# Editing a nanobody against a DUF2795 protein

A phenylalanine sits on a helix amid acidic side chains, offering a hydrophobic foothold on a strongly charged surface. It marks the site of interest on our target, a DUF2795 domain-containing protein from Haloferacales.

The target sequence, possibly one domain of the protein: MTEEIKLSRLETELETPSYPADREDLSRTYAGTTVLYADGEEDLGELIDRVPQSTFEDPEDLFLAVQNALPIEAVGEPGQSDGDA

The starting binder, a nanobody (VHH): QVQLQESGGGLVQPGGSLRLSCAASGRRFSRYDLGWFRQAPGKGREFVASISSDGSLTDYTDSVKGRFTISRDNAKNTMYLQMNNLKPEDTATYYCARLIIWSYPYLEEYYIHWGQGTQVTVSS

The two are predicted to dock like this:
């Protein structure tokens, strides 16, 4: 398992586990793996733990959820929401 | 995984128009931000335009504003670039790709799933 992953390679790295998969299992699997982006970095396990979905159908499903959980000042989202739930 | 493929390039005279298409395979196209880059011979790739997943937000590099229009049809899994009033400096290979960080559409490193490109040549 790679210790540091650029965002552009993240979806490919997320193919390693078996799917469907639970958030808790994926968070544990990726604890200690760092996601690198232009203005910072973040632990992937912690990032996965923050997504609202509890299960993921495939790597793309997880990648989209993680993408939406990145800090707003570092990234954009489709349709940019306030993130207010 | 999505795979993207460009089409619609060609040879056109200055002042002419072309419409590029970027067709996607796979699912979840409607969830992706997308963009167009271009690369002239001997130069790096440069940002052209980007569009949000629902089409509500667009961005353009200054040199194409007012001439190019990005759009998408999520029912057809296709993004478009309408290029009007083409100039010789628009000659390039045009690529579509999935944008993963909306706030940084100019950064090539924030695009994945690049297409193979389509050539646009503007000459008299």
């Amino acid at each position: 398992m790679t210790e540091e992953i650029k965002l552009s390679r993240l979806e490919t790295e997320l193919e390693t586990p078996s799917y469907p998969a639970d958030r808790e299992d994926l968070s544990r699997t990726y604890a200690g793996t760092t996601v690198l982006y232009a203005d910072g970095e973040e632990d992937l396990g912690e990032l996965i733990d923050r997504v609202p979905q509890s299960t993921f159908e495939d790597p793309e499903d997880l990648f989209l959820a993680v993408q939406n959980a990145l800090p707003i000042e570092a990234v954009g989202e489709p349709g940019q929401s306030d993130g207010d739930a | 995984q999505v795979q993207l493929q460009e089409s619609g390039g060609g040879l056109v005279q200055p002042g002419g128009s072309l419409r590029l298409s970027c067709a996607a395979s796979g699912r979840r196209f409607s969830r992706y931000d997308l963009g167009w880059f271009r690369q002239a011979p001997g130069k790096g790739r440069e940002f052209v335009a980007s569009i949000s997943s629902d089409g509500s937000l667009t961005d353009y590099t200054d040199s194409v504003k007012g001439r190019f229009t990005i759009s998408r049809d999520n029912a057809k899994n296709t993004m478009y670039l309408q290029m009007n009033n083409l100039k010789p400096e628009d000659t390039a290979t045009y690529y579509c790709a999935r944008l993963i960080i909306w706030s940084y559409p100019y950064l090539e490193e924030y695009y994945i799933h690049w297409g193979q490109g389509t050539q646009v040549t503007v000459s008299s």

Every structure here is computed, and every verdict on binding comes from a prediction about the interface rather than a measurement. Numbering runs sequentially along each chain and follows no antibody scheme.

In the starting model, the binder's first complementarity-determining loop, CDR1, presents Arg27 and Arg28 to an acidic patch formed by target Glu57, Asp58 and Glu60. CDR3 lays Ile100 against target Leu7 and that phenylalanine, Phe63. Each candidate edits the best design so far, and edited positions always belong to the binder.

## 1. p.Arg28Tyr

Arg28 in CDR1 forms salt bridges with target Glu57, Asp58 and Glu60 and rests against Glu60, Asp61 and Leu64. Replacing it with tyrosine is computed to be neutral, so the starting design stays. The candidate has no reliably predicted pose, which leaves open how it copes with losing the charge.

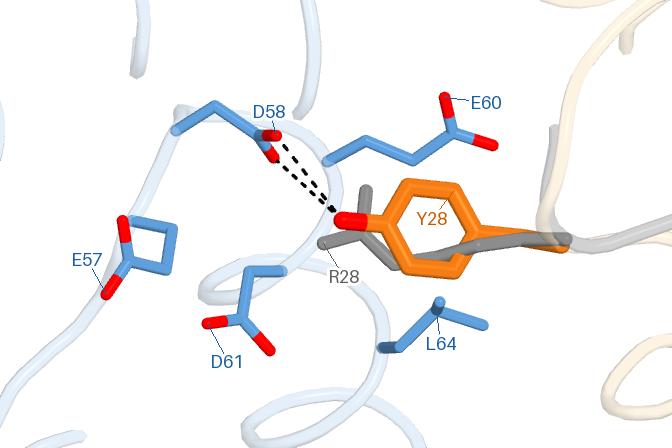
The p.Arg28Tyr edit, with the old side chain gray, the new one orange, and target Glu57, Asp58, Glu60, Asp61 and Leu64 blue. Only one of the repeated predictions is pictured each time, with dashes for its possible hydrogen bonds; the text goes by what most predictions agree on, which may be fewer bonds.

## 2. p.Ser103Thr

Ser103 in CDR3 hydrogen-bonds to the backbone of target Val75 and Gly76. Threonine keeps the hydroxyl and adds a methyl group. The computed result is essentially unchanged, and the edit is dropped. Thr103 only grazes target Val75, suggesting that those hydrogen bonds contribute little in this pose.

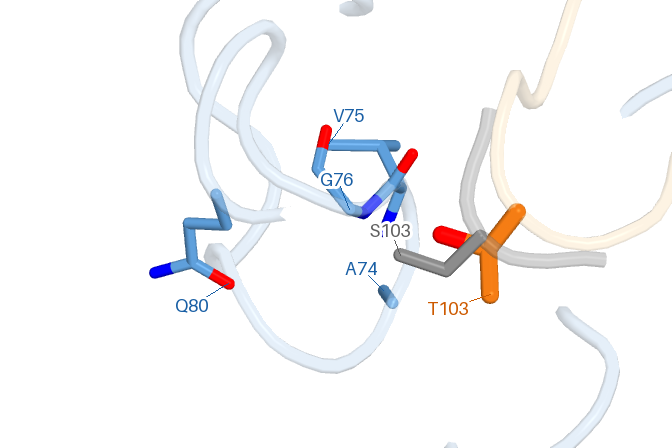
The p.Ser103Thr edit beside target Ala74, Val75, Gly76 and Gln80.

## 3. p.Ile101Tyr and p.Tyr104Ser

Two CDR3 residues change together. Ile101 lies against target Leu7, Ala74 and Val75, while Tyr104 brushes target Asp39, Glu73 and Ala74. The pair is computed to be favorable, and both edits are carried forward.

Tyr101 nestles among target Leu7, Tyr37, Asp39 and Leu70 and hydrogen-bonds to Asp39, whereas Ser104 scarcely reaches target Ala38 and Asp39. The pose shifts, adding salt bridges from binder Arg31 to target Asp61 and from binder Arg98 to target Glu60, while binder Ser103 loses its bond to target Val75. A ring with a polar tip plausibly suits this partly hydrophobic, partly acidic pocket, but the candidate cannot separate the two edits.

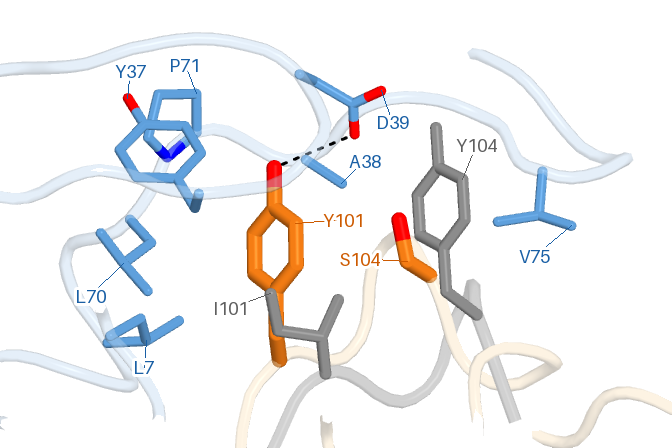
The p.Ile101Tyr and p.Tyr104Ser edits with target Leu7, Tyr37, Ala38, Asp39, Leu70, Pro71 and Val75.

## 4. p.Tyr110Pro

Tyr110 in CDR3 leans on target Leu7 and Ala38 and hydrogen-bonds to the Ala38 backbone. Proline here is computed to be strongly unfavorable and is discarded. No dependable pose emerges. Proline removes both the aromatic ring and the hydroxyl while restricting the backbone, so lost contacts or a distorted loop could be responsible.

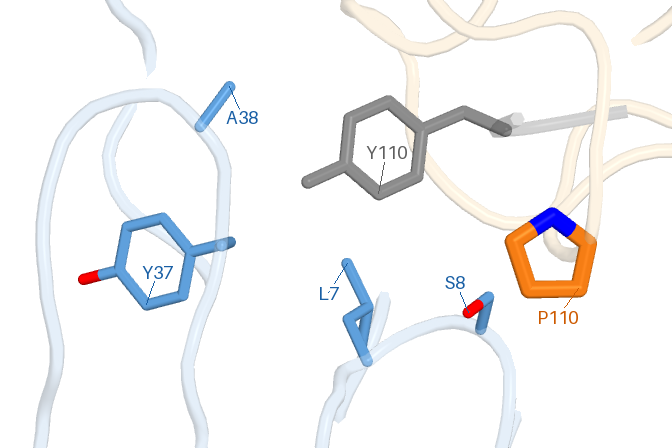
The p.Tyr110Pro variant laid onto the earlier design's pose, near target Leu7, Ser8, Tyr37 and Ala38.

## 5. p.Arg28Ser

Arg28 still pairs with target Glu57, Asp58 and Glu60, and this candidate shortens it to serine. By a wide margin, the edit is computed to be unfavorable, so arginine stays. The binder can no longer be placed with confidence. Serine is polar, but probably too short to reach the acids.

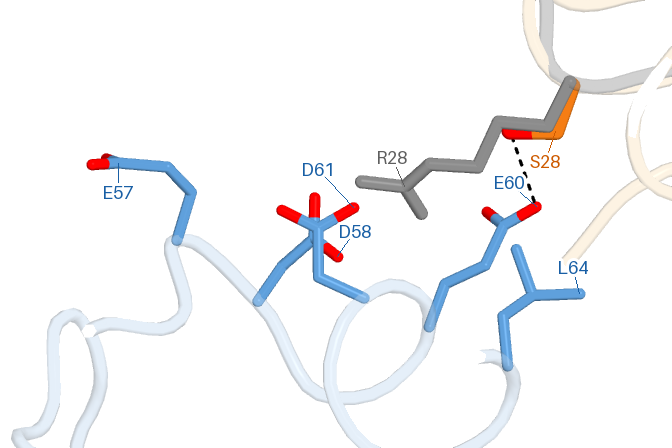
The p.Arg28Ser edit facing target Glu57, Asp58, Glu60, Asp61 and Leu64.

## 6. p.Arg28Tyr

Tyrosine again replaces Arg28 and its salt bridges to the acidic patch, now alongside the revised CDR3. The exchange is computed to be neutral and is not adopted. This time there is a pose to read: Tyr28 hydrogen-bonds to target Asp58 and spreads across Asp58, Glu60, Asp61 and Leu64. That broad contact may offset the missing charge.

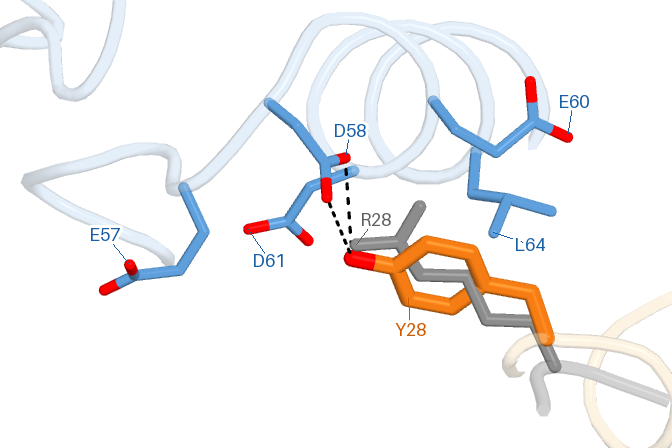
Target Glu57, Asp58, Glu60, Asp61 and Leu64 around p.Arg28Tyr.

## 7. p.Arg28Met

Methionine keeps much of the length of Arg28 but lacks the charged tip that meets target Glu57, Asp58 and Glu60. Its computed effect is very unfavorable, and the edit is set aside. With no trustworthy pose, the inference rests on comparison: serine offers polarity, methionine offers reach, and only tyrosine offers both.

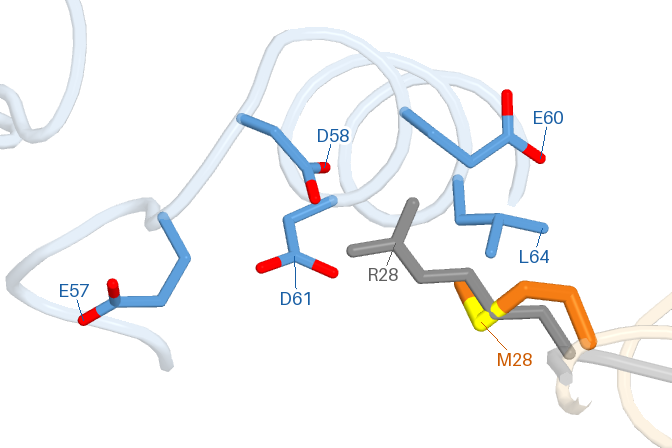
The p.Arg28Met edit near target Glu57, Asp58, Glu60, Asp61 and Leu64.

## 8. p.Leu107Glu

Leu107 in CDR3 makes only glancing contact with target Ala38. Glutamate is computed to make no real difference, so leucine remains. Glu107 has no lasting target partner, which may explain why an extra negative charge is tolerated against such an acidic protein.

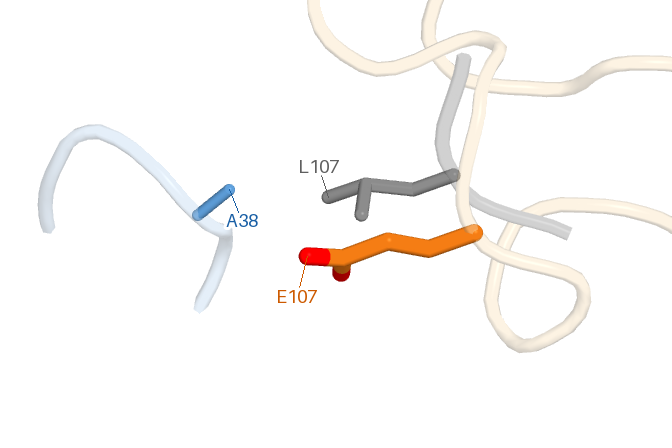
The p.Leu107Glu edit with target Ala38.

## 9. p.Ser52Asn

Ser52 lies in CDR2, without consistent contact with the target. Changing it to asparagine is computed to be favorable, and this candidate becomes the best design so far. Asn52 finds no steady partner on the target either, so the contacts do not explain the gain. An effect on loop shape is possible but unproven.

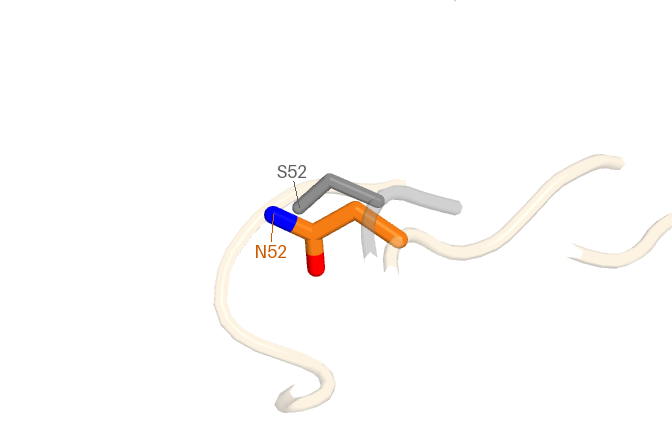
The p.Ser52Asn edit, with no target residue close enough to draw.

## 10. p.Ser53Asn and p.Ser103Ile

Ser53 in CDR2 has no regular target contact. Ser103 now hydrogen-bonds to the backbone of target Pro71 and Glu73. Together the edits are computed to be unfavorable, and neither is kept. Asn53 just reaches target Asn68, while Ile103 presses against target Pro71, Ile72 and Glu73 without the hydrogen bonds. Either edit could account for the loss at this stage.

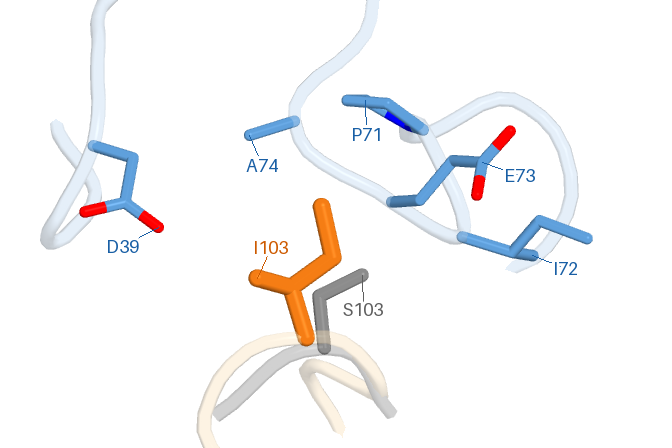
The p.Ser103Ile edit beside target Asp39, Pro71, Ile72, Glu73 and Ala74.

## 11. p.Arg28Tyr and p.Ser103Ile

In the best design so far, Arg28 forms salt bridges with target Asp58 and Glu60, and Ser103 holds the target backbone at Pro71 and Glu73. This combination is computed to be unfavorable and is dropped. Tyr28 again hydrogen-bonds to target Asp58, and Ile103 rests on target Ile72. Because the tyrosine alone is neutral in earlier candidates, suspicion falls on the isoleucine.

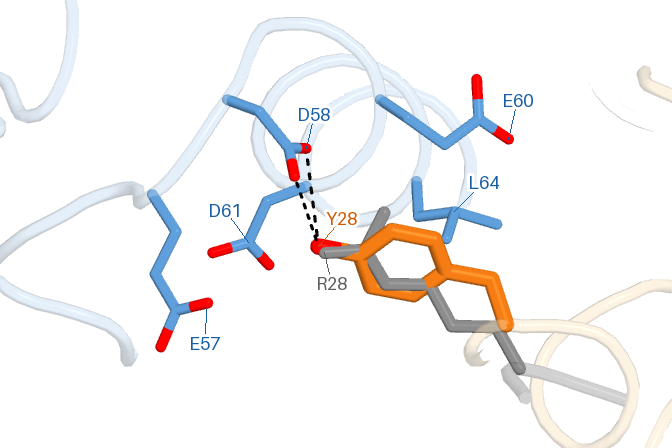
The p.Arg28Tyr edit among target Glu57, Asp58, Glu60, Asp61 and Leu64.

## 12. p.Ser103Ile

Here only Ser103 changes, giving up the hydroxyl beside the backbone of target Pro71 and Glu73. On its own, isoleucine is computed to be unfavorable, so serine stays. Ile103 touches the whole target stretch from Pro71 to Ala74 but makes no hydrogen bond.

This edit could suffice to explain the two preceding results. In the shifted pose, exposed target backbone seems to prefer a small polar partner to added hydrophobic bulk. The tolerated threonine, tested in the original pose, is also small and polar.

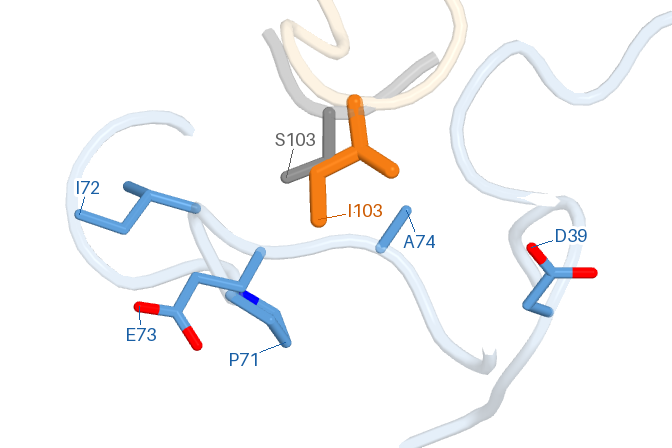
Target Asp39, Pro71, Ile72, Glu73 and Ala74 around p.Ser103Ile.

## 13. p.Tyr101Trp and p.Leu107Asn

Tyr101 sits among target Leu7, Tyr37 and Leu70 and hydrogen-bonds to Asp39, while Leu107 skims target Ala38. The double edit is computed to be markedly unfavorable and is not retained.

Trp101 keeps the hydrophobic neighbors but leaves target Asp39, instead touching Glu73 and bonding to the Pro71 backbone. Asn107 has no stable target contact. Since position 107 tolerates glutamate, tryptophan is the likelier cause, though it is not tested alone.

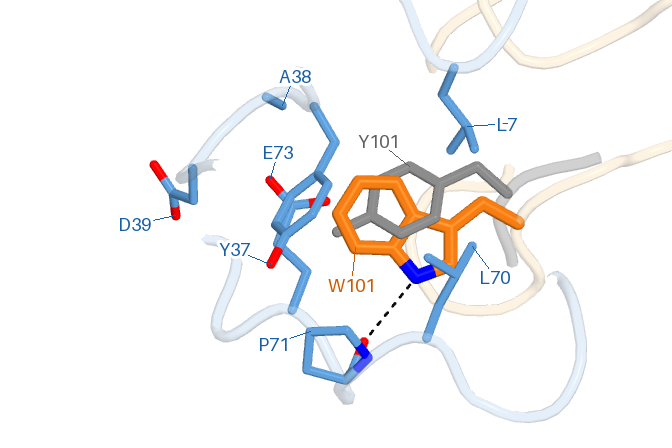
The p.Tyr101Trp edit with target Leu7, Tyr37, Ala38, Asp39, Leu70, Pro71 and Glu73.

## 14. p.Tyr106Glu

Tyr106 in CDR3 lightly brushes target Glu77. With glutamate in its place, the computed outcome is about the same, and tyrosine stays. Glu106 makes no persistent target contact. Elsewhere, binder Arg98 trades its salt bridge with target Glu11 for a hydrogen bond to Gln67. Like position 107, this one appears peripheral.

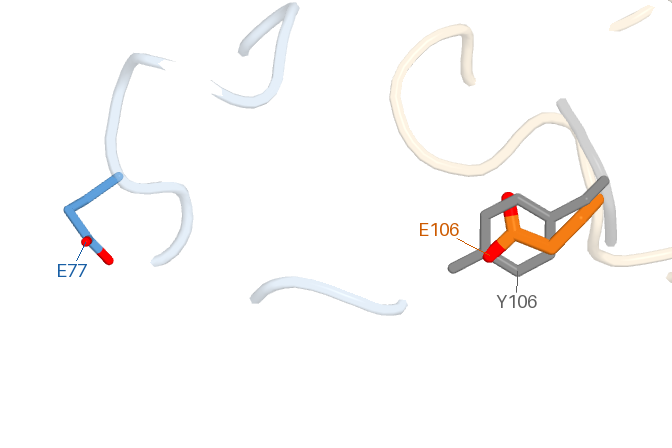
The p.Tyr106Glu edit near target Glu77.

## 15. p.Ile100Asn

Ile100 in CDR3 lies against target Leu7, Ser8 and Phe63. Asparagine, similar in size but polar, is computed to be highly unfavorable and is rejected. The prediction settles on no reliable pose. Probably the amide pays to shed its water and finds little in return on the hydrophobic surface around target Phe63.

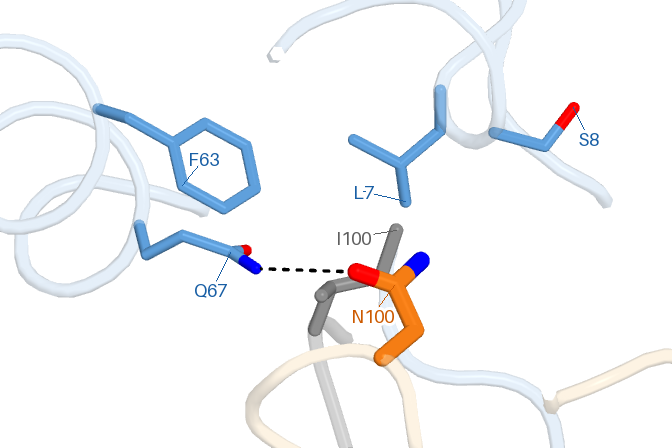
The p.Ile100Asn edit beside target Leu7, Ser8, Phe63 and Gln67.

## 16. p.Ile112Val

Ile112, late in CDR3, only just meets target Glu11. Trimming it by one carbon to valine is computed to be favorable, and the edit joins the best design so far. Val112 has no steady target contact, and binder Ile100 loses its contact with target Ser8. Nothing in these contacts accounts for the improvement.

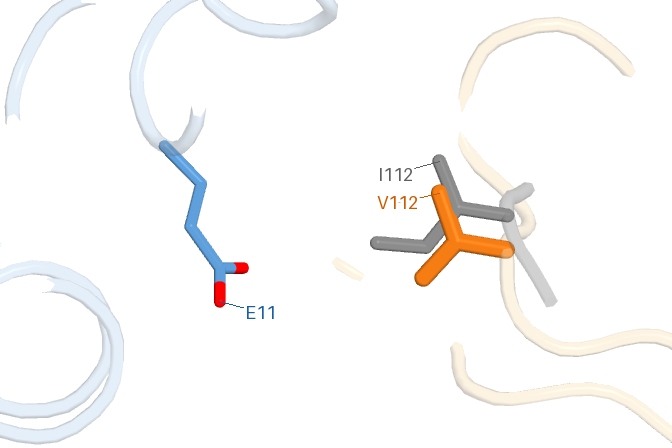
The p.Ile112Val edit with target Glu11.

## 17. p.Arg28Gly

Arg28 engages target Glu57, Asp58 and Glu60 and lies against Asp61. Removing its side chain altogether is computed to be strongly unfavorable, so arginine is retained. The pose becomes uncertain. Glycine supplies neither reach nor a polar tip and may also loosen CDR1, consistent with the serine and methionine results.

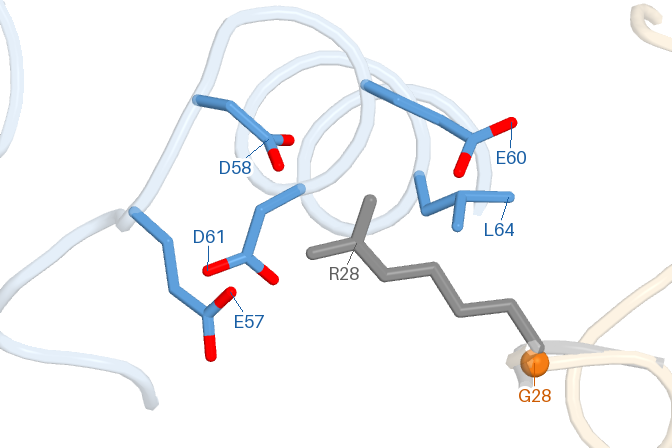
The p.Arg28Gly variant laid onto the earlier design's pose, near target Glu57, Asp58, Glu60, Asp61 and Leu64.

## 18. p.Tyr101Val

This candidate puts a short, branched side chain where Tyr101 meets target Leu7, Tyr37, Asp39 and Leu70. The computed result is sharply unfavorable, and tyrosine stays.

Val101 hardly reaches target Leu7, Leu70, Ala74 and Val75. The pose shifts, breaking the salt bridges from binder Arg31 to target Asp61 and from binder Arg98 to target Glu60. Both first appear in candidate 3, so this single edit supports the idea that Tyr101 helps orient the whole binder.

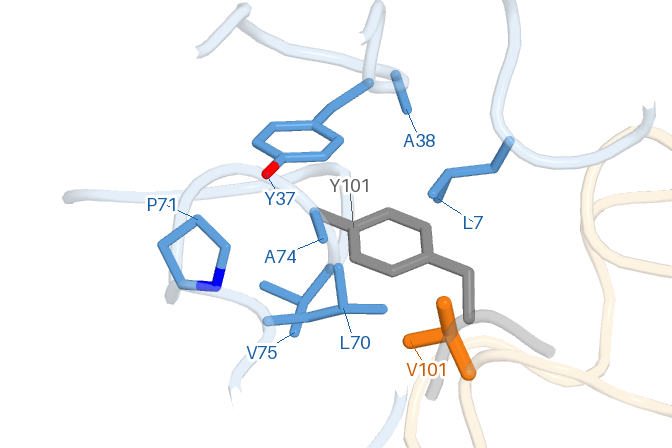
The p.Tyr101Val edit among target Leu7, Tyr37, Ala38, Leu70, Pro71, Ala74 and Val75.

## 19. p.Arg31Gln

Arg31 in CDR1 forms a salt bridge with target Asp61 and rests on Leu64. Glutamine, polar but uncharged, is computed to be very unfavorable and is discarded. Gln31 keeps the contact with target Leu64 but loses the bridge. As the pose shifts, hydrogen bonds from binder Asp33 to target Gln67 and from binder Ser103 to target Pro71 also disappear. The charge pair therefore seems to steady contacts well beyond itself.

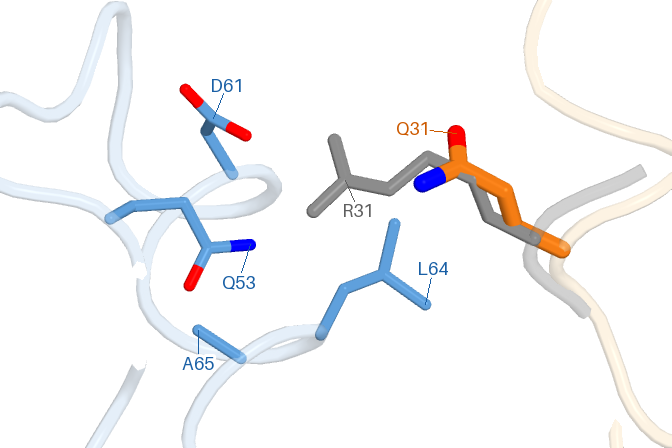
The p.Arg31Gln edit with target Gln53, Asp61, Leu64 and Ala65.

## The resulting design

The best design overall is candidate 16, which carries p.Ser52Asn, p.Ile101Tyr, p.Tyr104Ser and p.Ile112Val. It is computed to be far more favorable than the start, and its interface is predicted with confidence.

Its sequence: QVQLQESGGGLVQPGGSLRLSCAASGRRFSRYDLGWFRQAPGKGREFVASINSDGSLTDYTDSVKGRFTISRDNAKNTMYLQMNNLKPEDTATYYCARLIYWSSPYLEEYYVHWGQGTQVTVSS

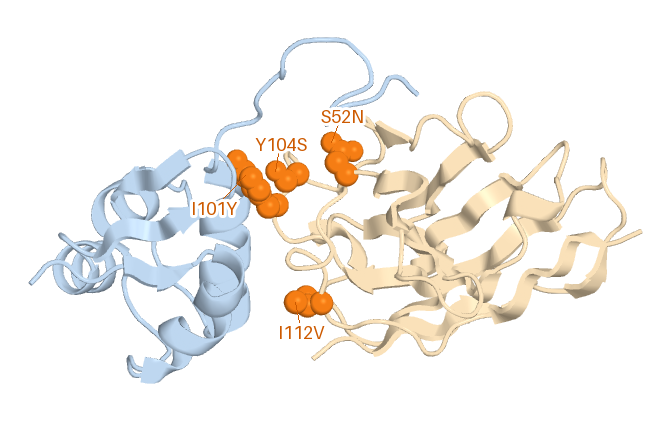
The whole final complex, with the target pale blue, the binder pale orange, and side chains that differ from the start as orange spheres.

## What this target wants

In CDR1, the predictions favor positive charge facing the target's acids: binder Arg27 and Arg28 at the patch of Glu57, Asp58 and Glu60, and binder Arg31 at target Asp61. Position 28 appears to need reach plus a hydrogen-bonding tip, which tyrosine can also supply. Binder Tyr32, Asp33, Arg98 and the Leu99 backbone add polar links to target Glu11, Glu60 and Gln67, though, like Arg27, they are untested by edits.

In CDR3, the predictions favor hydrophobic Ile100 on target Phe63, and Tyr101 filling the pocket while bonding to target Asp39. They also favor small, polar Ser103 against the target backbone, and Tyr110 on target Leu7 and Ala38. Binder positions 106 and 107 look tolerant, while Asn52 and Val112 are favored for reasons the contacts do not reveal.

The computed results argue against short or nonpolar side chains at binder position 28, loss of charge at 31, a polar residue at 100, a small residue or probably tryptophan at 101, hydrophobic bulk at 103, and proline at 110.